# Single substitutions in a nanobody directed at a four-helix bundle

The starting design is a 115-residue nanobody modelled against one helical face, and an adjoining loop, of a four-helix bundle protein from Bacteroidota. The target sequence may represent a single domain.

Target: MRDPNQFSFKNLIVWQKAMEFVSLSFDITENIAGHFRIKEQLESASASIAQNIAEGEGRISMKENIQYLYFARGSLYEAITLLIVLHRKGFITEEQLAKQENIGLEIVKMINQLVKRKKDQLGGK

Starting design: QVQLVESGGGLVQAGGSLRLSCAASGFTFSALAMYWYRQAPGKEREWVAAIVLQTGRTEYADSVKGRFTISRDNAKNTVYLQMNSLKPEDTAVYYCYVFDGRRYWGQGTQVTVSA

All structures and binding effects described here are computed, not measured. Numbering is sequential along each chain and follows no antibody scheme.

The binder's CDR1 lies against target Gln16 and Lys17, CDR2 reaches Asn11, Ile13 and the N-terminal loop, and CDR3 covers Glu20, Ser23 and Leu24. In the framework, Tyr37 hydrogen-bonds to target Lys17 and Glu106, and Trp47 rests against target Met110. Each design makes one substitution in the template, the best design so far, and is compared with it.

## 1. A33S

Binder Ala33, in CDR1, rests against target Gln16. In the prediction, the A33S mutant looks like a large step backward. No reliable pose emerges, so its contacts cannot be read. Serine adds only a hydroxyl, which suggests a snug site where a polar group would shed water without finding a partner.

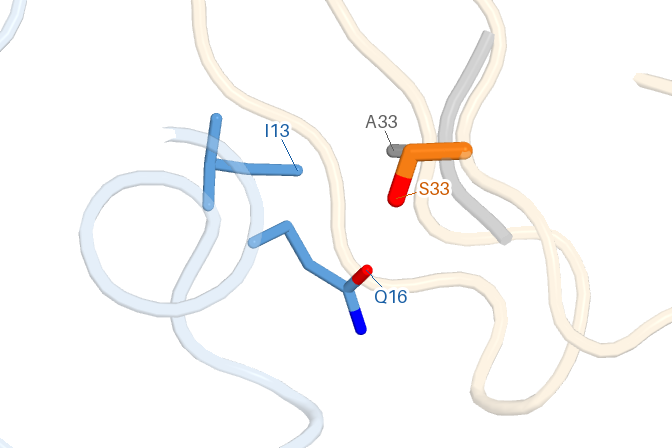
A33S laid onto the template's pose near Ile13 and Gln16, with the old side chain gray, the new one orange and target residues blue. Here and below, any dashes link polar atoms that lie close in one sampled model; the text goes by what most predictions agree on, which may be fewer bonds.

## 2. R103H

Binder Arg103, in CDR3, forms a salt bridge with target Glu20 and touches Leu24 and Lys99. R103H is predicted to give a much worse binder, with no dependable placement on the target. The short, rigid histidine probably cannot both lie along Lys99 and bring a hydrogen-bond donor to Glu20.

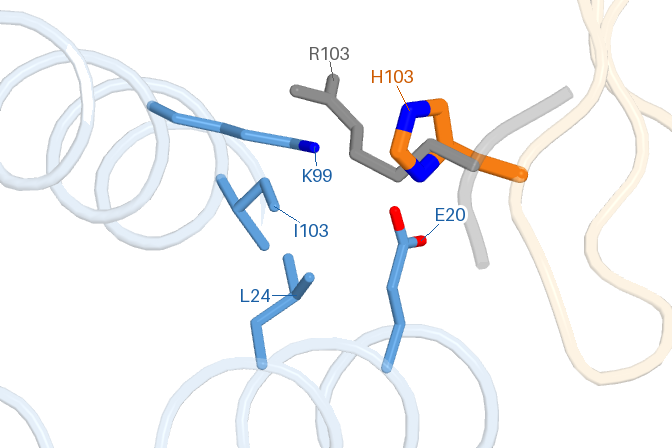
R103H with target Glu20, Leu24, Lys99 and Ile103.

## 3. R57Q

Binder Arg57, in CDR2, contacts target Asn11 and sits close to the like charge of target Arg2. The predicted effect of R57Q is favorable for binding. Gln57 keeps the Asn11 contact without the positive charge, so relief of repulsion is the likely reason. This design becomes the template.

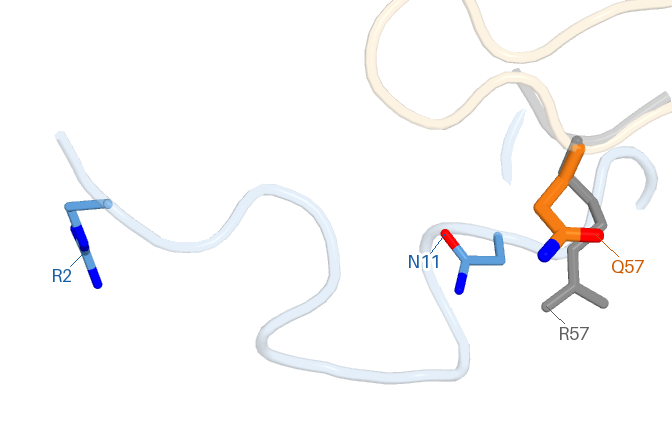
R57Q with target Arg2 and Asn11.

## 4. I51P

Binder Ile51, in CDR2, only grazes target Ile13. Computed against the template, I51P is strongly negative for binding, and its pose is uncertain. So marginal a contact hardly explains this. More plausibly, proline, which lacks a backbone NH and restricts the chain, distorts the strand supporting CDR2.

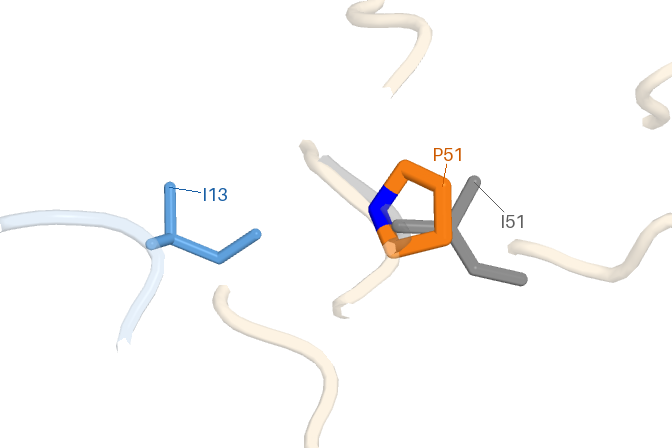
I51P laid onto the template's pose beside target Ile13.

## 5. Y35L

Binder Tyr35, in CDR1, lies against target Lys17. The binder bearing Y35L is predicted to hold the target far less well than the template, and it finds no convincing orientation. Leucine is hydrophobic but shorter, and presumably cannot replace the broad aromatic face offered to the lysine.

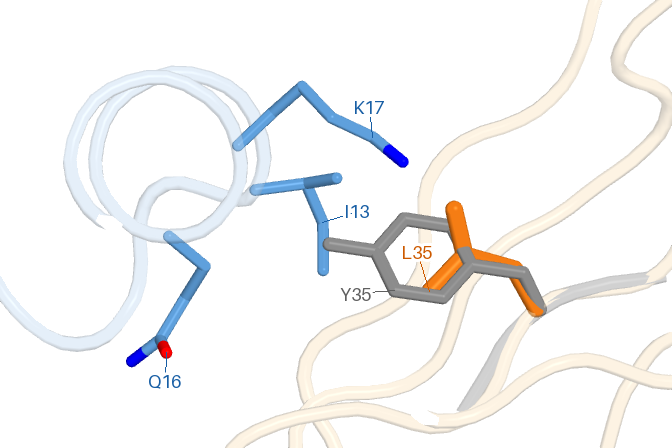
Y35L laid onto the template's pose among target Ile13, Gln16 and Lys17.

## 6. E59D

Binder Glu59, in CDR2, touches target Ile13 and forms a salt bridge with Arg117. The E59D variant is expected to lose much of its affinity, and the complex cannot be modelled with confidence. Aspartate keeps the charge but is one methylene shorter, so reach appears to matter in spanning these two partners.

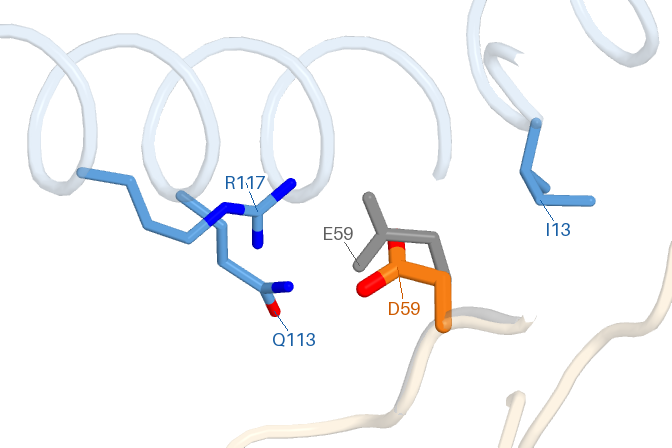
E59D laid onto the template's pose with target Ile13, Gln113 and Arg117.

## 7. Y97W

Binder Tyr97, in CDR3, both leans on target Glu20 and hydrogen-bonds to it. As modelled, the Y97W mutant looks like a major setback, with no trustworthy pose. Tryptophan is wider and carries its donor in a different place, so it probably fits poorly beside the glutamate.

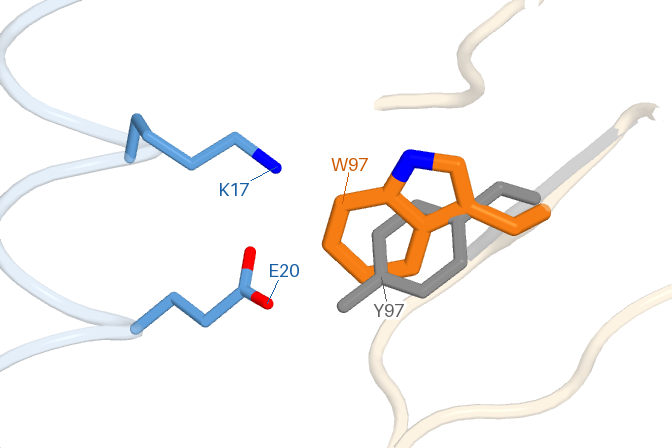
Y97W laid onto the template's pose near target Lys17 and Glu20.

## 8. F99H

Binder Phe99, in CDR3, covers target Glu20, Ser23 and Leu24. F99H yields a far weaker predicted binder, whose position remains unresolved. A smaller, polar ring is probably a poor match for a patch that includes a leucine.

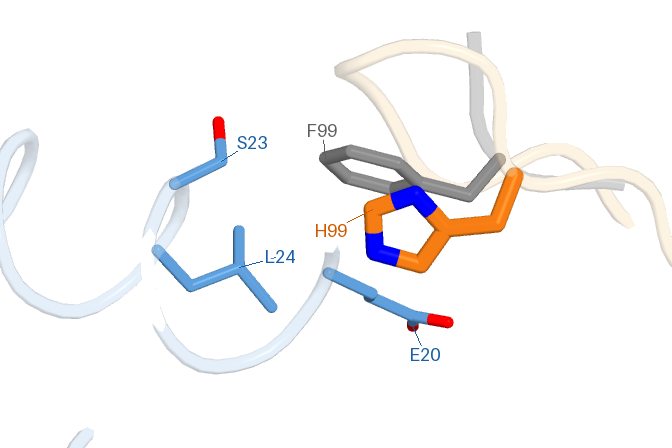
F99H laid onto the template's pose over target Glu20, Ser23 and Leu24.

## 9. Y35H

Histidine here replaces the binder tyrosine that lies against target Lys17. The computed effect of Y35H is highly unfavorable, and no binding mode is well defined. Taken with Y35L, this suggests that neither hydrophobicity nor a small aromatic ring suffices, and that the site needs a large flat surface.

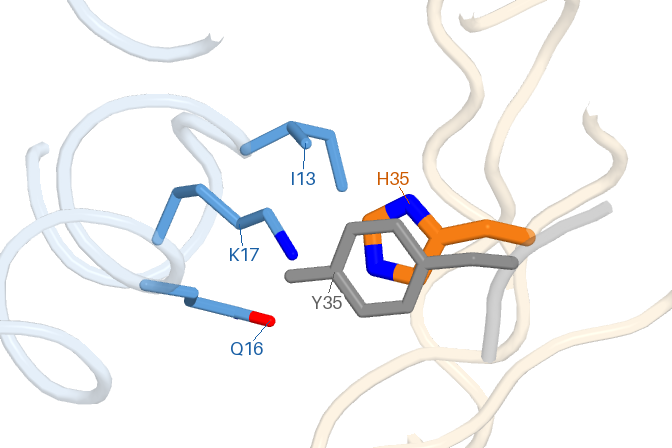
Y35H with target Ile13, Gln16 and Lys17.

## 10. Y97H

Binder Tyr97, which supplies packing and a hydrogen bond to target Glu20, becomes histidine. Relative to the template, the computed outcome for Y97H is negative for binding.

His97 keeps the hydrogen bond but not the packing. Elsewhere, binder Gln57 leaves target Asn11 and Phe99 leaves Leu24, while binder Arg103 settles against Glu20 and the Ala31 backbone hydrogen-bonds to target Gln16. With both a smaller and a larger ring faring worse, tyrosine seems the right size to provide both interactions.

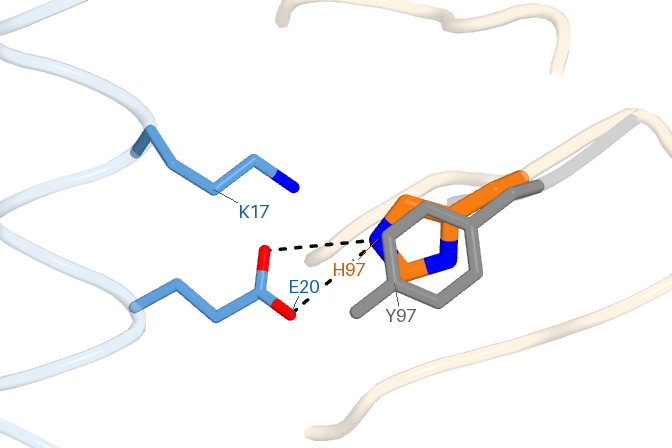
Y97H with target Lys17 and Glu20.

## 11. E59W

Tryptophan replaces binder Glu59, the link between target Ile13 and Arg117. The binder bearing E59W is predicted to attach much more weakly than the template, and no credible complex results. An indole could in principle cover the isoleucine, but it forfeits the salt bridge and may crowd the site.

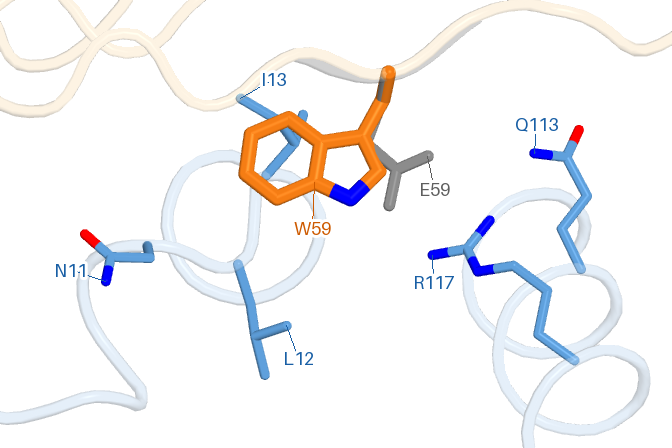
E59W laid onto the template's pose among target Asn11, Leu12, Ile13, Gln113 and Arg117.

## 12. R103Q

In the current template, binder Arg103 pairs with target Glu20 and touches Lys99. The R103Q variant is expected to keep roughly the template's affinity. Gln103 hydrogen-bonds to Glu20 and still contacts Lys99, so the charge appears dispensable. A flexible chain with a donor at its tip, which histidine lacks, may be what counts. The template retains arginine.

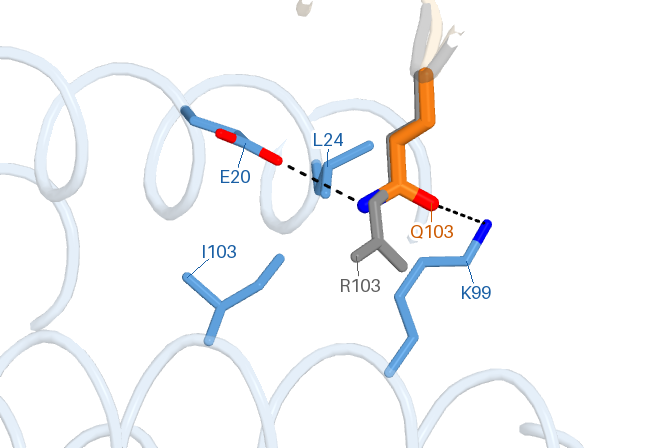
R103Q with target Glu20, Leu24, Lys99 and Ile103.

## 13. A50F

Binder Ala50, in CDR2, sits against target Ile13. The A50F mutant looks, in the calculation, like a long step backward, and it cannot be placed reliably. Although phenylalanine suits isoleucine chemically, a gap filled by a methyl group probably has no room for a ring.

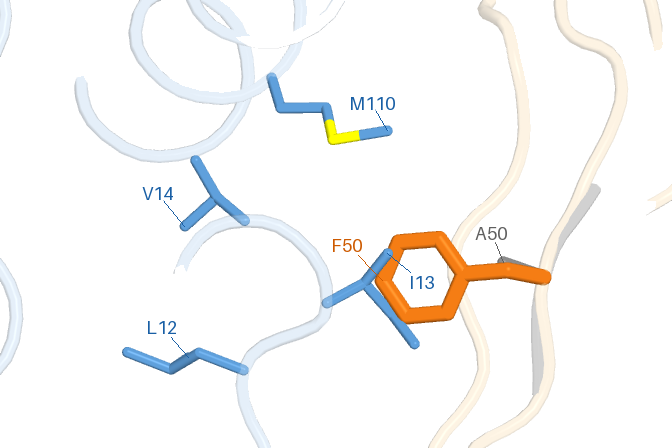
A50F laid onto the template's pose among target Leu12, Ile13, Val14 and Met110.

## 14. E59Y

Tyrosine takes the place of binder Glu59, between target Ile13 and Arg117. E59Y makes a much poorer predicted binder, without a settled pose. Its hydroxyl can hydrogen-bond but carries no charge to pair with arginine. The aspartate, tryptophan and tyrosine results together suggest a need for both glutamate's length and its charge.

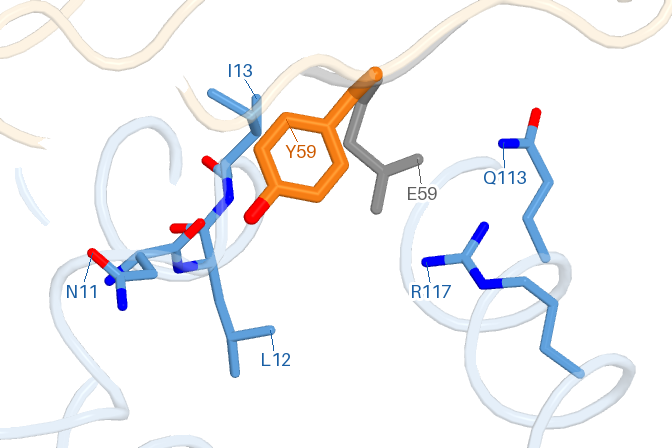
E59Y laid onto the template's pose among target Asn11, Leu12, Ile13, Gln113 and Arg117.

## 15. F99Y

This substitution adds a hydroxyl to binder Phe99, which spans target Glu20, Ser23 and Leu24. The predicted effect of F99Y is unfavorable for binding.

Tyr99 still touches Glu20 and Ser23 and gains a hydrogen bond to the serine, but it loses Leu24. Binder Val52 also gives up a contact with target Ile13, while the Ala31 backbone bonds to target Gln16. As with histidine, a more polar ring does worse, suggesting that nonpolar cover of Leu24 is worth more than the added bond.

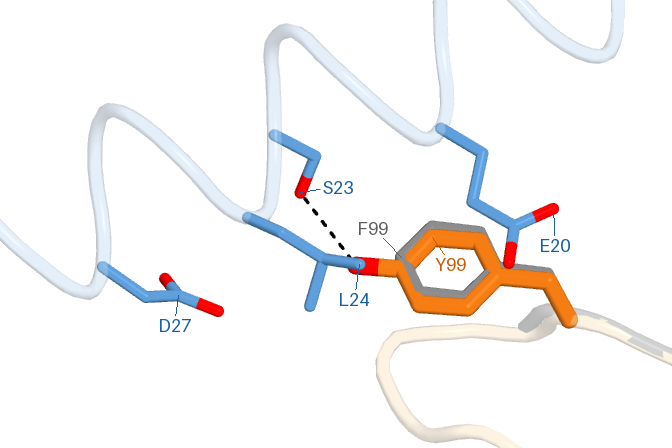
F99Y with target Glu20, Ser23, Leu24 and Asp27.

## 16. Y35W

Binder Tyr35, beside target Lys17, is enlarged to tryptophan. Computed against the template, Y35W is essentially flat for binding.

Trp35 keeps Lys17 and also reaches target Ile13 and Met110, but binder Ala33 loses Gln16 and Val52 loses Ile13, so gains and losses may cancel. Its tolerance, unlike that of leucine or histidine, fits a preference for a large aromatic. The template keeps tyrosine.

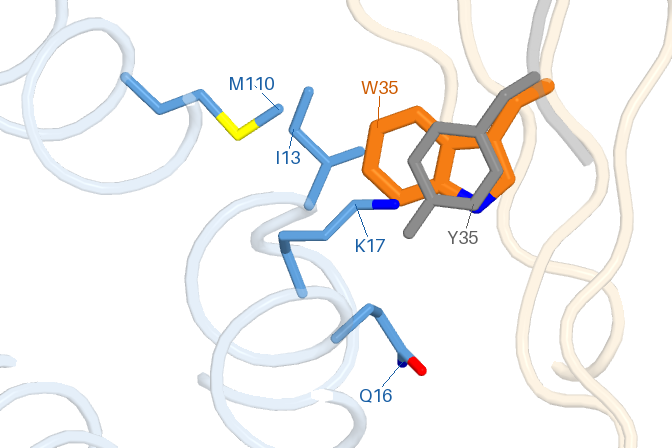
Y35W with target Ile13, Gln16, Lys17 and Met110.

## 17. A33Y

Tyrosine replaces binder Ala33, the small side chain against target Gln16. The binder bearing A33Y is predicted to bind far worse than the template, and its orientation is undetermined. The ring probably collides with the target helix. Together with A33S, this points to a site that is intolerant of added bulk or polarity.

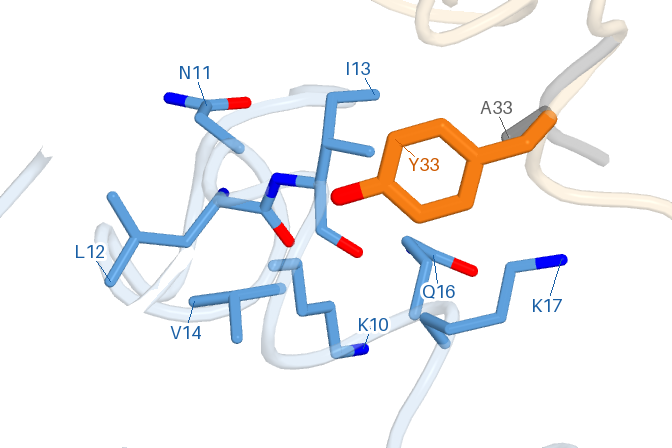
A33Y laid onto the template's pose near target Asn11, Ile13, Gln16 and Lys17.

## 18. A31G

Binder Ala31, in CDR1, has no persistent contact with the target. The A31G variant is expected to gain affinity, and it becomes the template.

The Gly31 backbone hydrogen-bonds to target Gln16, while binder Val52 loses Ile13. Glycine's flexibility may let the loop make this bond with less strain. However, the same bond appears with alanine in Y97H and F99Y, both predicted to be weaker, so the contacts do not fully explain the gain.

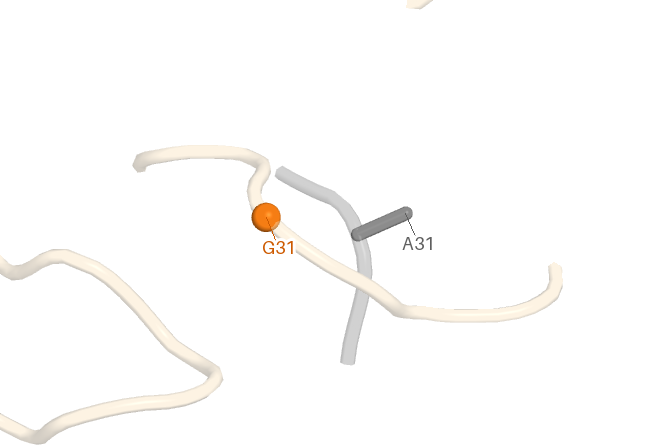
A31G, with no target residue near enough to be drawn.

## The best design and what the target favors

The best design, A31G/R57Q, is predicted to bind far better than the start, although its modelled interface is only moderately confident.

Final design: QVQLVESGGGLVQAGGSLRLSCAASGFTFSGLAMYWYRQAPGKEREWVAAIVLQTGQTEYADSVKGRFTISRDNAKNTVYLQMNSLKPEDTAVYYCYVFDGRRYWGQGTQVTVSA

Binder Gln54 and Thr55 now rest against target Pro4, and binder Tyr60 and Asp62 make backbone hydrogen bonds with target Gln113. No substitution tests these contacts directly.

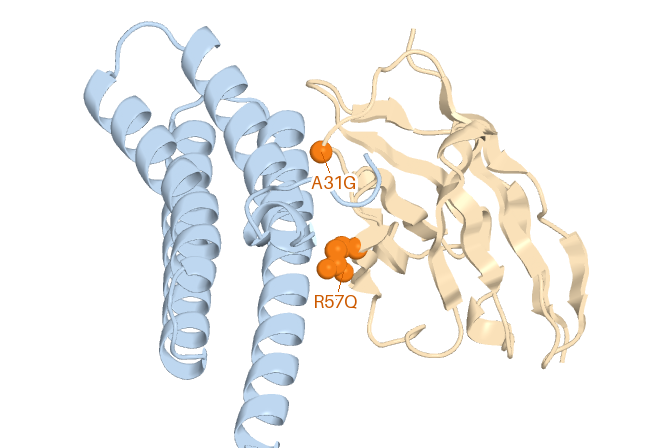
The final complex, with the target pale blue, the binder pale orange and the changed positions, 31 and 57, as orange spheres.

The predictions favor a close fit along the target helix from Ile13 to Leu24. On the binder, this means alanine at 33 and 50, facing Gln16 and Ile13, and a large aromatic at 35, against Lys17. Target Glu20 is best served by tyrosine at 97 and a long, flexible donor at 103, either arginine or glutamine. The patch around Leu24 favors nonpolar phenylalanine at 99, and Arg117 a full-length glutamate at 59. At the edges, the predictions prefer neutral glutamine at 57, near target Arg2, and glycine at 31. Binder Tyr37 and Trp47 also contribute contacts but remain untested, as does the like-charge pairing of binder Lys65 with target Arg117.

The predictions disfavor a positive charge beside Arg2, bulky rings at 33, 50 or 59, and proline at 51. They also weigh against added polarity at 33 or 99, smaller side chains at 35, 59 or 97, tryptophan at 97 and histidine at 103.